# Antibody Fv mutants against a TfoX/Sxy family protein

Target, a TfoX/Sxy family protein from Gammaproteobacteria: MKLRDMKGLGPKTEQQLMAIGIQSPEDLKRIGAVPVFLQLQRTRGTAVSLNFLYALVGAIENKSWQEIAKTEKSRLIQELEGYKEFANHNQDGDSHFTW

Starting Fv, numbered sequentially along each chain: VH: QVQLVQSGAEVKKPGSSVKVSCKASGGTSSFYLIIWVRQAPGQGLEWMGRILVFTDTTNYAQKFQGRVTITADKSTTTAYMELSSLRSEDTAVYYCARVELLTPTEIRLDWGQGTLVTVSS VL: DIQMTQSPSTLSASVGDRVTITCRASQSVSSYLAWYQQKPGKAPKLLIYKASTLYSGVPSRFSGSGSGTEFTLTISSLQPDDFATYYCQQTYRSPPTFGQGTKLEIK

In silico complex, binder last:
Amino acid sequence: MKLRDMKGLGPKTEQQLMAIGIQSPEDLKRIGAVPVFLQLQRTRGTAVSLNFLYALVGAIENKSWQEIAKTEKSRLIQELEGYKEFANHNQDGDSHFTW
Amino acid sequence: QVQLVQSGAEVKKPGSSVKVSCKASGGTSSFYLIIWVRQAPGQGLEWMGRILVFTDTTNYAQKFQGRVTITADKSTTTAYMELSSLRSEDTAVYYCARVELLTPTEIRLDWGQGTLVTVSS
Amino acid sequence: DIQMTQSPSTLSASVGDRVTITCRASQSVSSYLAWYQQKPGKAPKLLIYKASTLYSGVPSRFSGSGSGTEFTLTISSLQPDDFATYYCQQTYRSPPTFGQGTKLEIK
């Protein structure tokens, strides 16, 4: 099964994911949607929309991005903020919860 | 769980460099930090730096900036800490640790066994 | 860098005692404070993080409290296994600095 075969993903999304080292559905599930989204956001230089995060979650859960946006938005926002604090360690992103 | 095995003890001369390895086994996540902490004989713990393995991004304590390099090899699940221009005061046990974020507020922390580096003339 | 100062440097106590170790930060670290236990020749072990969250597998006789600049680690009833050196570490801002340690000895 290829990334492009997951619900809500296609060849363009597959290419973007492979460019940051996500080669399979198993990789995406193992790493998780939020860390992958943050890496895409970091490497592309422009804001990647929250709809893309919802699409990644939907692909993992076999649900539409619209359903994820409706039911999981608040949880995903909290998760995003926690991962950003954990990952951010340069001067312009003084991190809290840093190790 | 996750086991971290560090390379063996080393004896080095002043002015040389040392590279300590830290190999992880058992973990399933790619989203974690490897941190390096040292402890001189009879002294406390000193944070040196870290690498966020997934993004290959590093942060160093200012004291070590310019002398320390932390890298990771994802294919072998091994992190490295190289310290250059060694002095006698760099004699210490060097620890690696793996910090994994399980939830936005919950972590798992695993330590290596430590590597004694002795710097003597 | 944020300096972390522990007190006391050495503490003598008997099995069954209630023990309190303090850690002060040179500036606020909010609640981002960890406590570690270390025995000679061994790596440190995490006990508490985020000031009061008990790490998995750590006995409930260990507890942490505080915020801002002052924090405490408490052992409610000291056991033989608890004689060790204890370190605090702020996990608020890089570099995440450690206190100088408190050695807990058998009286």

All structures and binding outcomes described here came from computational prediction, not measurement.

## Mutant 1

Heavy-chain p.Phe54His + light-chain p.Tyr49Phe changed two aromatic residues. Phe54, in CDR-H2, had packed against target Ile22, Ile31 and Gln39, and framework Tyr49 against target Trp99.

The mutant underperformed in silico, and the starting Fv remained the parent sequence. No reliable pose emerged. Polar histidine may have suited the two isoleucines poorly, although the loss of the tyrosine hydroxyl could also have mattered.

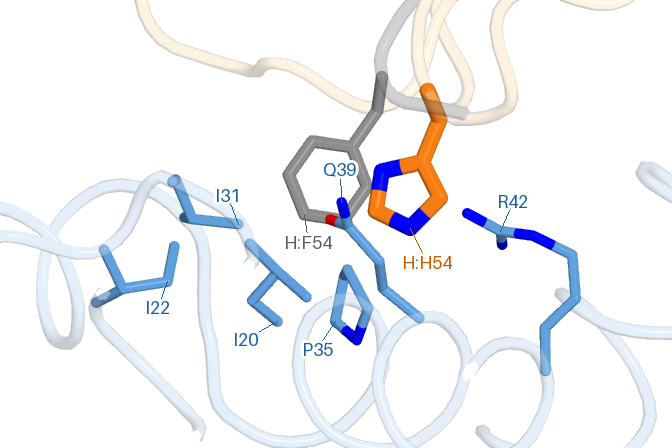
Heavy-chain p.Phe54His near target Ile22, Ile31 and Gln39, with the old side chain gray, the new one orange and target residues blue. In every panel, a dashed line is a polar contact in that particular model; the text goes by what most predictions agree on, which may be fewer bonds.

## Mutant 2

In heavy-chain p.Ser30Asp + p.Phe54Tyr, the residues replaced were CDR-H1 Ser30, hydrogen-bonded to target Arg30, and Phe54, which lay against target Ile22, Ile31 and Gln39.

The pair was predicted to be helpful and entered the parent sequence. Asp30 rested on target Gln39, while Tyr54 packed on target Leu38 and Arg42 and hydrogen-bonded to that arginine through its own backbone. Tyrosine plausibly suited this partly polar surface, but either mutation could have driven the gain.

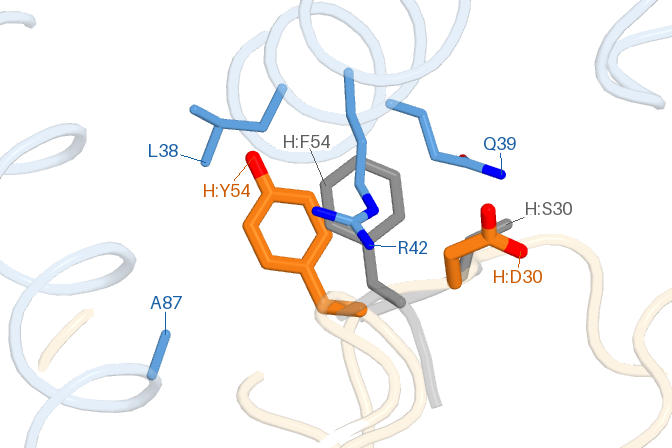
Heavy-chain p.Ser30Asp + p.Phe54Tyr with target Leu38, Gln39 and Arg42.

## Mutant 3

Light-chain p.Tyr32Thr + p.Ser94Leu altered CDR-L1 and CDR-L3. Tyr32 had packed on target His96 and Phe97, whereas Ser94 only grazed target Thr98.

This combination was computed to be unfavorable and was dropped. The complex could not be modelled with confidence. Threonine probably could not replace a broad ring against two aromatic neighbors, and leucine may have added unwelcome bulk.

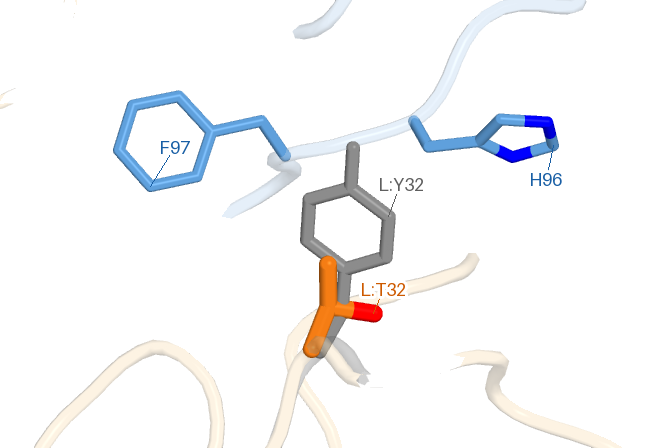
Light-chain p.Tyr32Thr beside target His96 and Phe97.

## Mutant 4

Heavy-chain p.Leu33Tyr + light-chain p.Ala34His enlarged a residue in each chain's first CDR. Leu33 had contacted target Phe86, Asn90 and Trp99, and Ala34 had touched the same tryptophan.

The mutant outperformed the parent sequence in silico and replaced it. Tyr33 packed on target Phe86 and hydrogen-bonded to its backbone, while His34 lay against target Trp99. The pose shifted: heavy-chain Asp30 left target Gln39 for a salt bridge with target Arg30, heavy-chain Trp47 moved from target Trp99 to Phe97, and heavy-chain Arg50 also met that phenylalanine. The added hydrogen bond may have helped, though the rearrangement obscured each mutation's share.

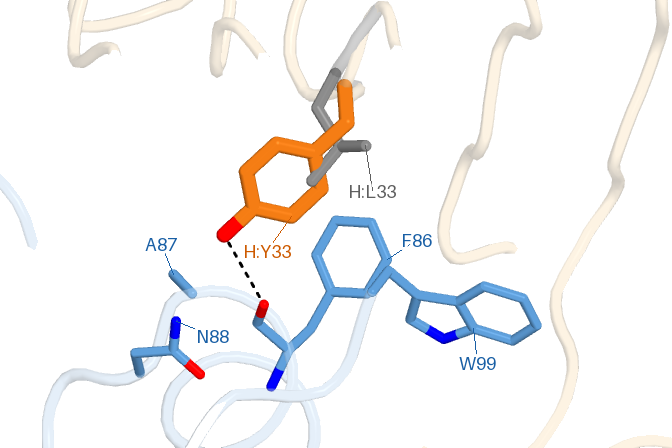
Heavy-chain p.Leu33Tyr among target Phe86, Ala87, Asn88 and Trp99.

## Mutant 5

Next came heavy-chain p.Tyr33His + light-chain p.Thr91Ile. Tyr33 had held target Phe86 by packing and a hydrogen bond. Thr91, in CDR-L3, had packed on target Trp99 and bonded to the backbone of target Thr98 through both its side chain and its backbone.

The changes were predicted to be harmful and were not kept. His33 preserved both kinds of contact with target Phe86. Ile91 packed on target Phe97 and Thr98, with its backbone now bonded to Phe97, and light-chain Tyr32 lost target Thr98. Isoleucine's extra bulk may have displaced the target's tail.

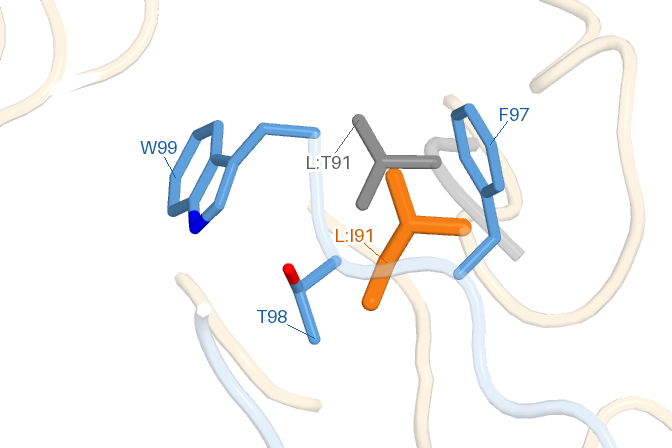
Light-chain p.Thr91Ile alongside target Phe97, Thr98 and Trp99.

## Mutant 6

Heavy-chain p.Tyr33Phe + p.Tyr54Lys exchanged two tyrosines. Tyr33 had bonded to the backbone of target Phe86 and packed on that residue. Tyr54, in the parent's pose, lay on target Ile31, Pro35 and Gln39 and hydrogen-bonded to the glutamine.

The result was computed to be strongly unfavorable, leaving the parent sequence in place. No dependable pose was found. Phenylalanine lacked the hydrogen-bonding hydroxyl, and lysine put a charge where a ring had been; either could have been costly.

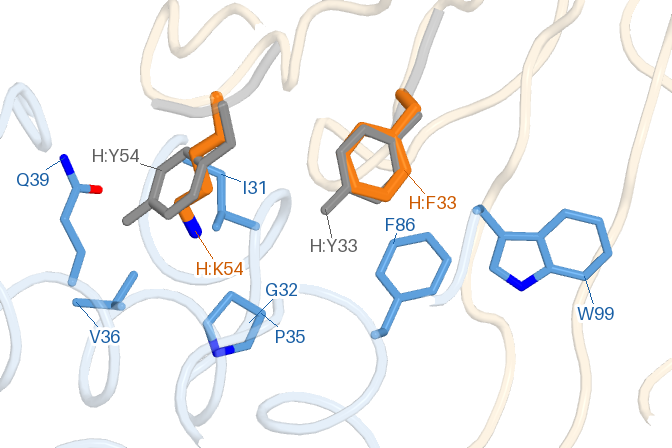
Heavy-chain p.Tyr33Phe + p.Tyr54Lys with target Ile31, Pro35, Gln39 and Phe86.

## Mutant 7

Two leucines became their isomer in heavy-chain p.Leu52Ile + p.Leu101Ile. Leu52, in CDR-H2, had touched target Ala87, and Leu101, in CDR-H3, had rested on target Tyr83 and Phe86.

This mutant underperformed badly in silico and was discarded. Its placement on the target was uncertain. Isoleucine branches closer to the backbone, so shape at one or both sites probably mattered beyond hydrophobicity.

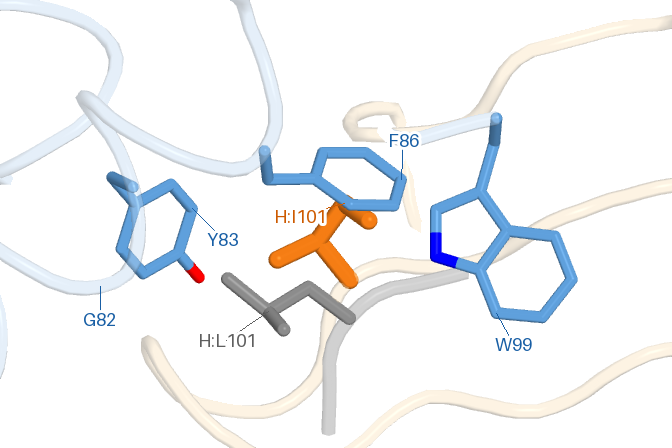
Heavy-chain p.Leu101Ile near target Tyr83 and Phe86.

## Mutant 8

Heavy-chain p.Ser29Thr + light-chain p.Arg93Lys paired two conservative substitutions. Ser29, in CDR-H1, had only brushed target Arg30, while Arg93, in CDR-L3, had hydrogen-bonded to the backbone of target Asp94.

The computed effect was unfavorable, so the parent sequence stood. Thr29 stayed just as peripheral, and Lys93 made only glancing contact with target Asp94 and Phe97. The lost bond suggested that arginine's reach and guanidinium group offered something that charge alone did not.

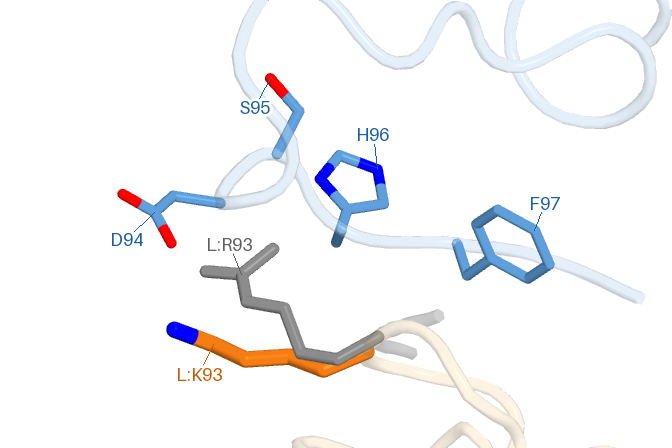
Light-chain p.Arg93Lys beside target Asp94 and Phe97.

## Mutant 9

Heavy-chain p.Asp30Ser + p.Tyr54Pro combined a reversion with a proline. Asp30 had formed a salt bridge with target Arg30, and Tyr54 had covered target Ile31, Pro35 and Gln39.

Together they were predicted to be harmful, and neither was retained. Ser30 hydrogen-bonded to target Arg30 and touched target Ile31, but Pro54 scarcely reached target Gln39. New packing elsewhere, including heavy-chain Phe31 on target Ala87, apparently did not offset the missing ring and salt bridge.

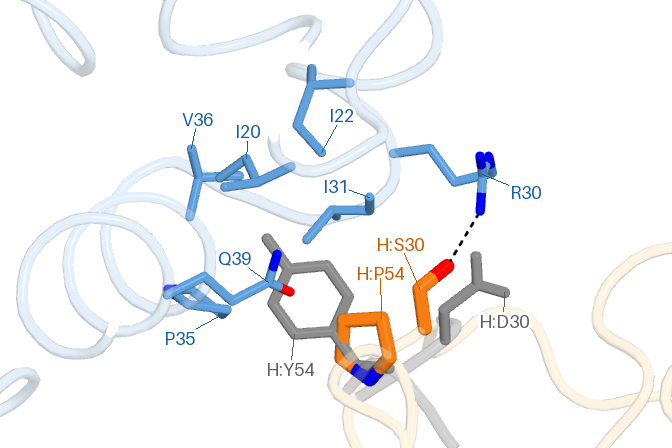
Heavy-chain p.Asp30Ser + p.Tyr54Pro with target Arg30, Ile31, Pro35 and Gln39.

## Mutant 10

Heavy-chain p.Tyr33Leu + p.Tyr54Trp restored the original leucine and introduced a larger ring. Tyr33 had packed on and hydrogen-bonded to target Phe86, and Tyr54 had done likewise with target Gln39.

The mutant fell far short in silico, underperforming the parent sequence, which was kept. There was no trustworthy pose to inspect. Leucine could not supply the side-chain hydrogen bond, and tryptophan may have been too large for its site.

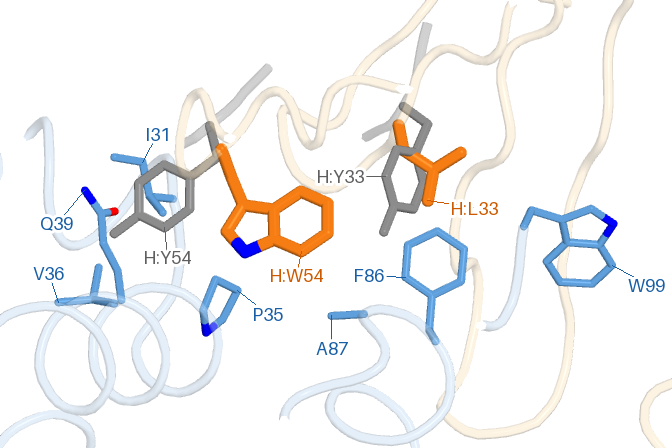
Heavy-chain p.Tyr33Leu + p.Tyr54Trp near target Pro35, Gln39 and Phe86.

## Mutant 11

Heavy-chain p.Tyr54Asp + light-chain p.Ser94Gly shortened two side chains. Tyr54 had lain across target Ile31, Pro35 and Gln39, and Ser94 in this parent packed on target Phe97.

The pair was predicted to be very harmful and was set aside. The modelled binding mode was unreliable. A carboxylate was likely a poor partner for isoleucine and proline, while glycine may have loosened CDR-L3.

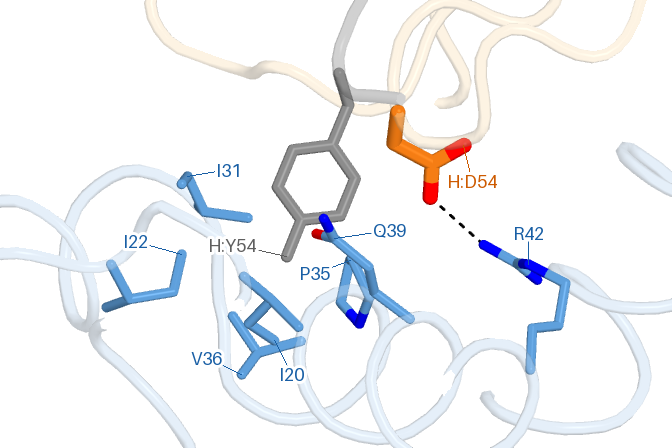
Heavy-chain p.Tyr54Asp facing target Ile31, Pro35 and Gln39.

## Mutant 12

Heavy-chain p.Ile107Thr + light-chain p.Tyr49Glu made a CDR-H3 residue and a framework residue more polar. Both had packed on target Trp99.

They were computed to be unfavorable, and the parent sequence was unchanged. Thr107 still touched the tryptophan, but Glu49 hardly did. Heavy-chain Ile35 and Leu109 also lost it, although heavy-chain Trp47 regained it. The indole ring seemed to prefer a more hydrophobic pocket between the chains.

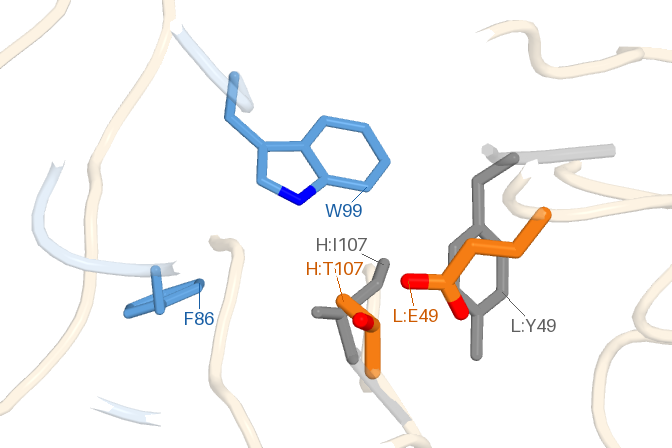
Heavy-chain p.Ile107Thr + light-chain p.Tyr49Glu with target Phe86 and Trp99.

## Mutant 13

Both mutations in heavy-chain p.Glu100Asp + p.Pro104Phe fell in CDR-H3. Glu100 had been in faint contact with target Phe86, and Pro104 had packed on target Gln78 and Glu79.

Predicted to be severely harmful, the mutant was not carried forward. No convincing complex was obtained. Replacing proline may have relaxed the loop or crowded the target helix, though the shorter acid could not be ruled out.

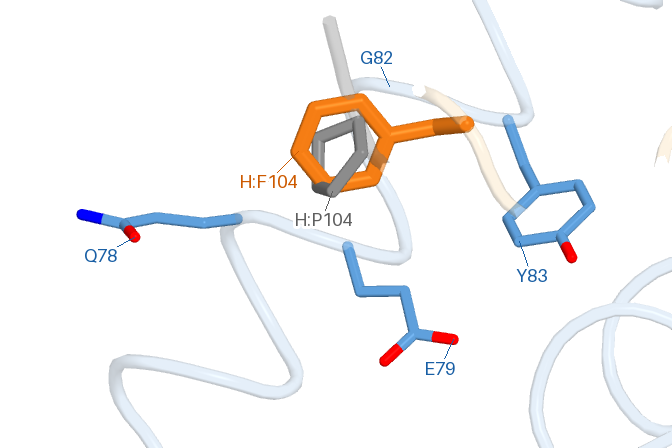
Heavy-chain p.Pro104Phe near target Gln78 and Glu79.

## Mutant 14

In heavy-chain p.Ser29Lys + p.Leu52Ala, one side chain grew and another shrank. Ser29 had sat at the edge of target Arg30, and Leu52 against target Ala87.

The mutant underperformed by a wide margin in silico and was rejected. Its pose remained unresolved. Lysine might have been repelled by the arginine, and alanine might have left a gap over the target helix.

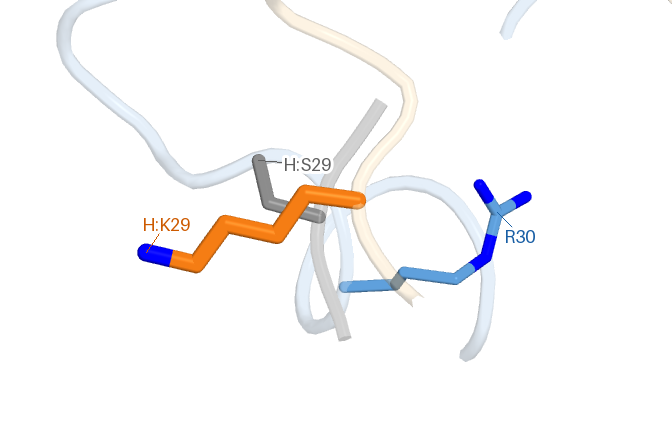
Heavy-chain p.Ser29Lys beside target Arg30.

## Mutant 15

Heavy-chain p.Leu52Phe + p.Thr55Tyr put two rings into CDR-H2. Leu52 had packed on target Ala87, while Thr55 had only skimmed target Gln39 and Arg42.

The combination was computed to be favorable and became the parent sequence. Phe52 covered target Phe86 as well as Ala87. Tyr55 packed on target Arg42 and Ala87 and hydrogen-bonded to target His89. Heavy-chain Tyr54 gained a bond to the backbone of target Pro35, while heavy-chain Asp30 lost its salt bridge. The rings probably filled unused space, and the salt bridge appeared dispensable.

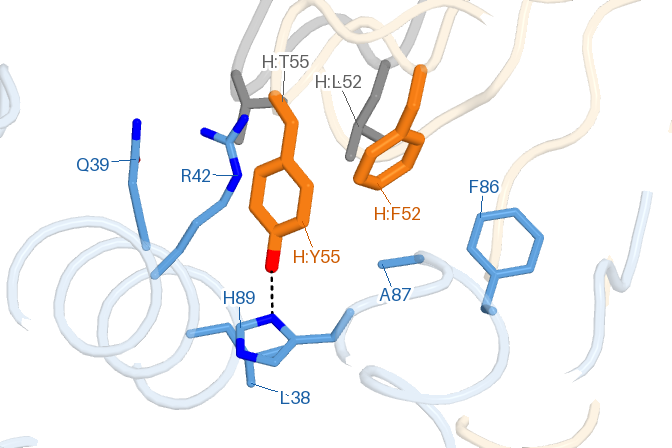
Heavy-chain p.Leu52Phe + p.Thr55Tyr with target Arg42, Phe86, Ala87 and His89.

## Mutant 16

Heavy-chain p.Thr103Ser + light-chain p.Thr91Val replaced two threonines. Thr103, in CDR-H3, had no consistent target contact. Thr91 had packed on target Thr98 and Trp99 and hydrogen-bonded to the backbone of Thr98.

This mutant outperformed in silico and was adopted as the parent sequence. Ser103 lightly touched target Tyr83. Val91 kept the packing without the hydrogen bonds, while light-chain His34 took up a bond to the backbone of target Thr98 and light-chain Leu46 packed on target Trp99. Valine, close to threonine in size, may have fitted where isoleucine had not, although neither was tested alone.

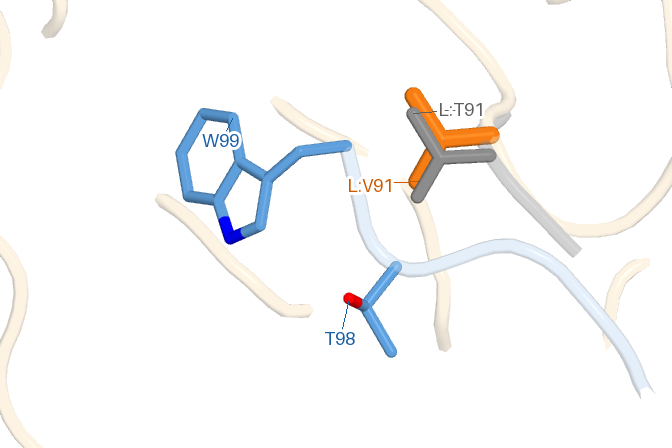
Light-chain p.Thr91Val against target Thr98 and Trp99.

## Mutant 17

Heavy-chain p.Arg50Lys + p.Pro104Leu altered CDR-H2 and CDR-H3. Arg50 had packed on target Phe97 and hydrogen-bonded to target Asn88 and the backbone of target Trp99. Pro104 had rested on target Glu79 and Tyr83.

The mutations were predicted to be markedly harmful and were left out. Lys50 lost the bond to target Asn88 but kept the other contacts, and Leu104 packed on target Gln78 instead. Heavy-chain Tyr55 also lost its packing on target Ala87 and His89. Lysine probably could not bridge both partners as arginine had, and leucine may have reshaped CDR-H3.

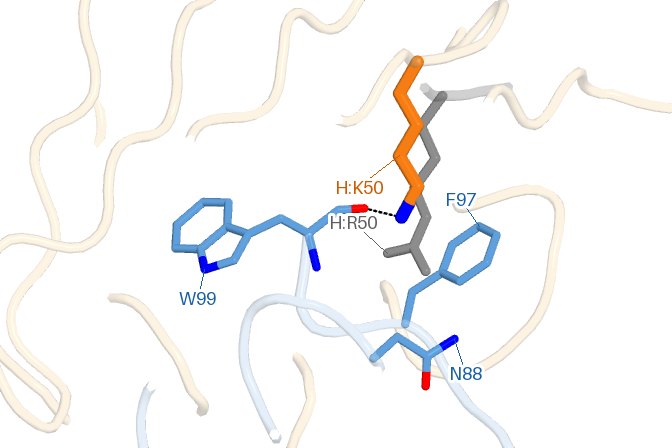
Heavy-chain p.Arg50Lys among target Asn88, Phe97 and Trp99.

## Final sequence

Mutant 16 was the best design overall. It carried heavy-chain p.Ser30Asp + p.Leu33Tyr + p.Leu52Phe + p.Phe54Tyr + p.Thr55Tyr + p.Thr103Ser and light-chain p.Ala34His + p.Thr91Val. It far outperformed the starting Fv in silico, with a confidently predicted interface.

Final Fv: VH: QVQLVQSGAEVKKPGSSVKVSCKASGGTSDFYYIIWVRQAPGQGLEWMGRIFVYYDTTNYAQKFQGRVTITADKSTTTAYMELSSLRSEDTAVYYCARVELLSPTEIRLDWGQGTLVTVSS VL: DIQMTQSPSTLSASVGDRVTITCRASQSVSSYLHWYQQKPGKAPKLLIYKASTLYSGVPSRFSGSGSGTEFTLTISSLQPDDFATYYCQQVYRSPPTFGQGTKLEIK

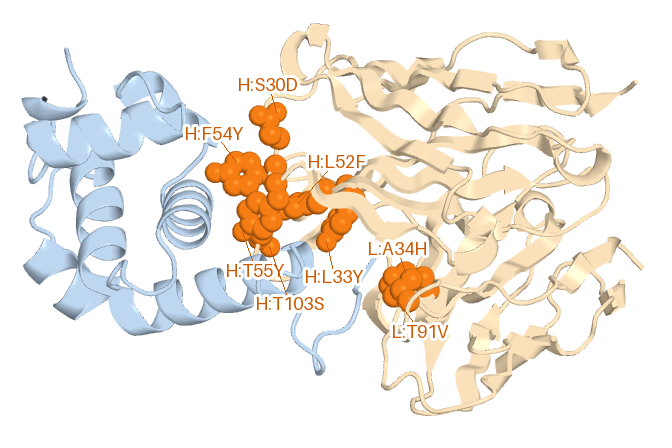
The final complex, with the target pale blue, the Fv pale orange and side chains that differ from the start as orange spheres.

## What the predictions favored

Because mutations came in pairs, these preferences were inferred rather than isolated.

At the target's tail, the predictions favored a largely hydrophobic pocket for Trp99, lined by heavy-chain Ile35, Val99, Ile107 and Leu109 and light-chain His34, Leu46, Tyr49 and a compact Val91. Light-chain Tyr32 and Tyr92 offered rings to target His96, and heavy-chain Trp47 met target Phe97. Arginine suited heavy-chain position 50, where it linked target Asn88 to the tail.

Around target Tyr83, Phe86 and Ala87, they favored rings at heavy-chain positions 31 and 52, a hydrogen-bonding tyrosine at 33, leucine at 101 and proline at 104. Tyrosines at heavy-chain 54 and 55 combined packing and hydrogen bonds across target Pro35, Gln39, Arg42 and His89.

They disfavored designs with more polar side chains at heavy-chain 107 and light-chain 49, charged residues, proline or tryptophan at heavy-chain 54, or bulky replacements for heavy-chain Pro104. Seemingly mild swaps also called for caution: mutants that exchanged interface arginine for lysine, or leucine for isoleucine, were computed to be unfavorable.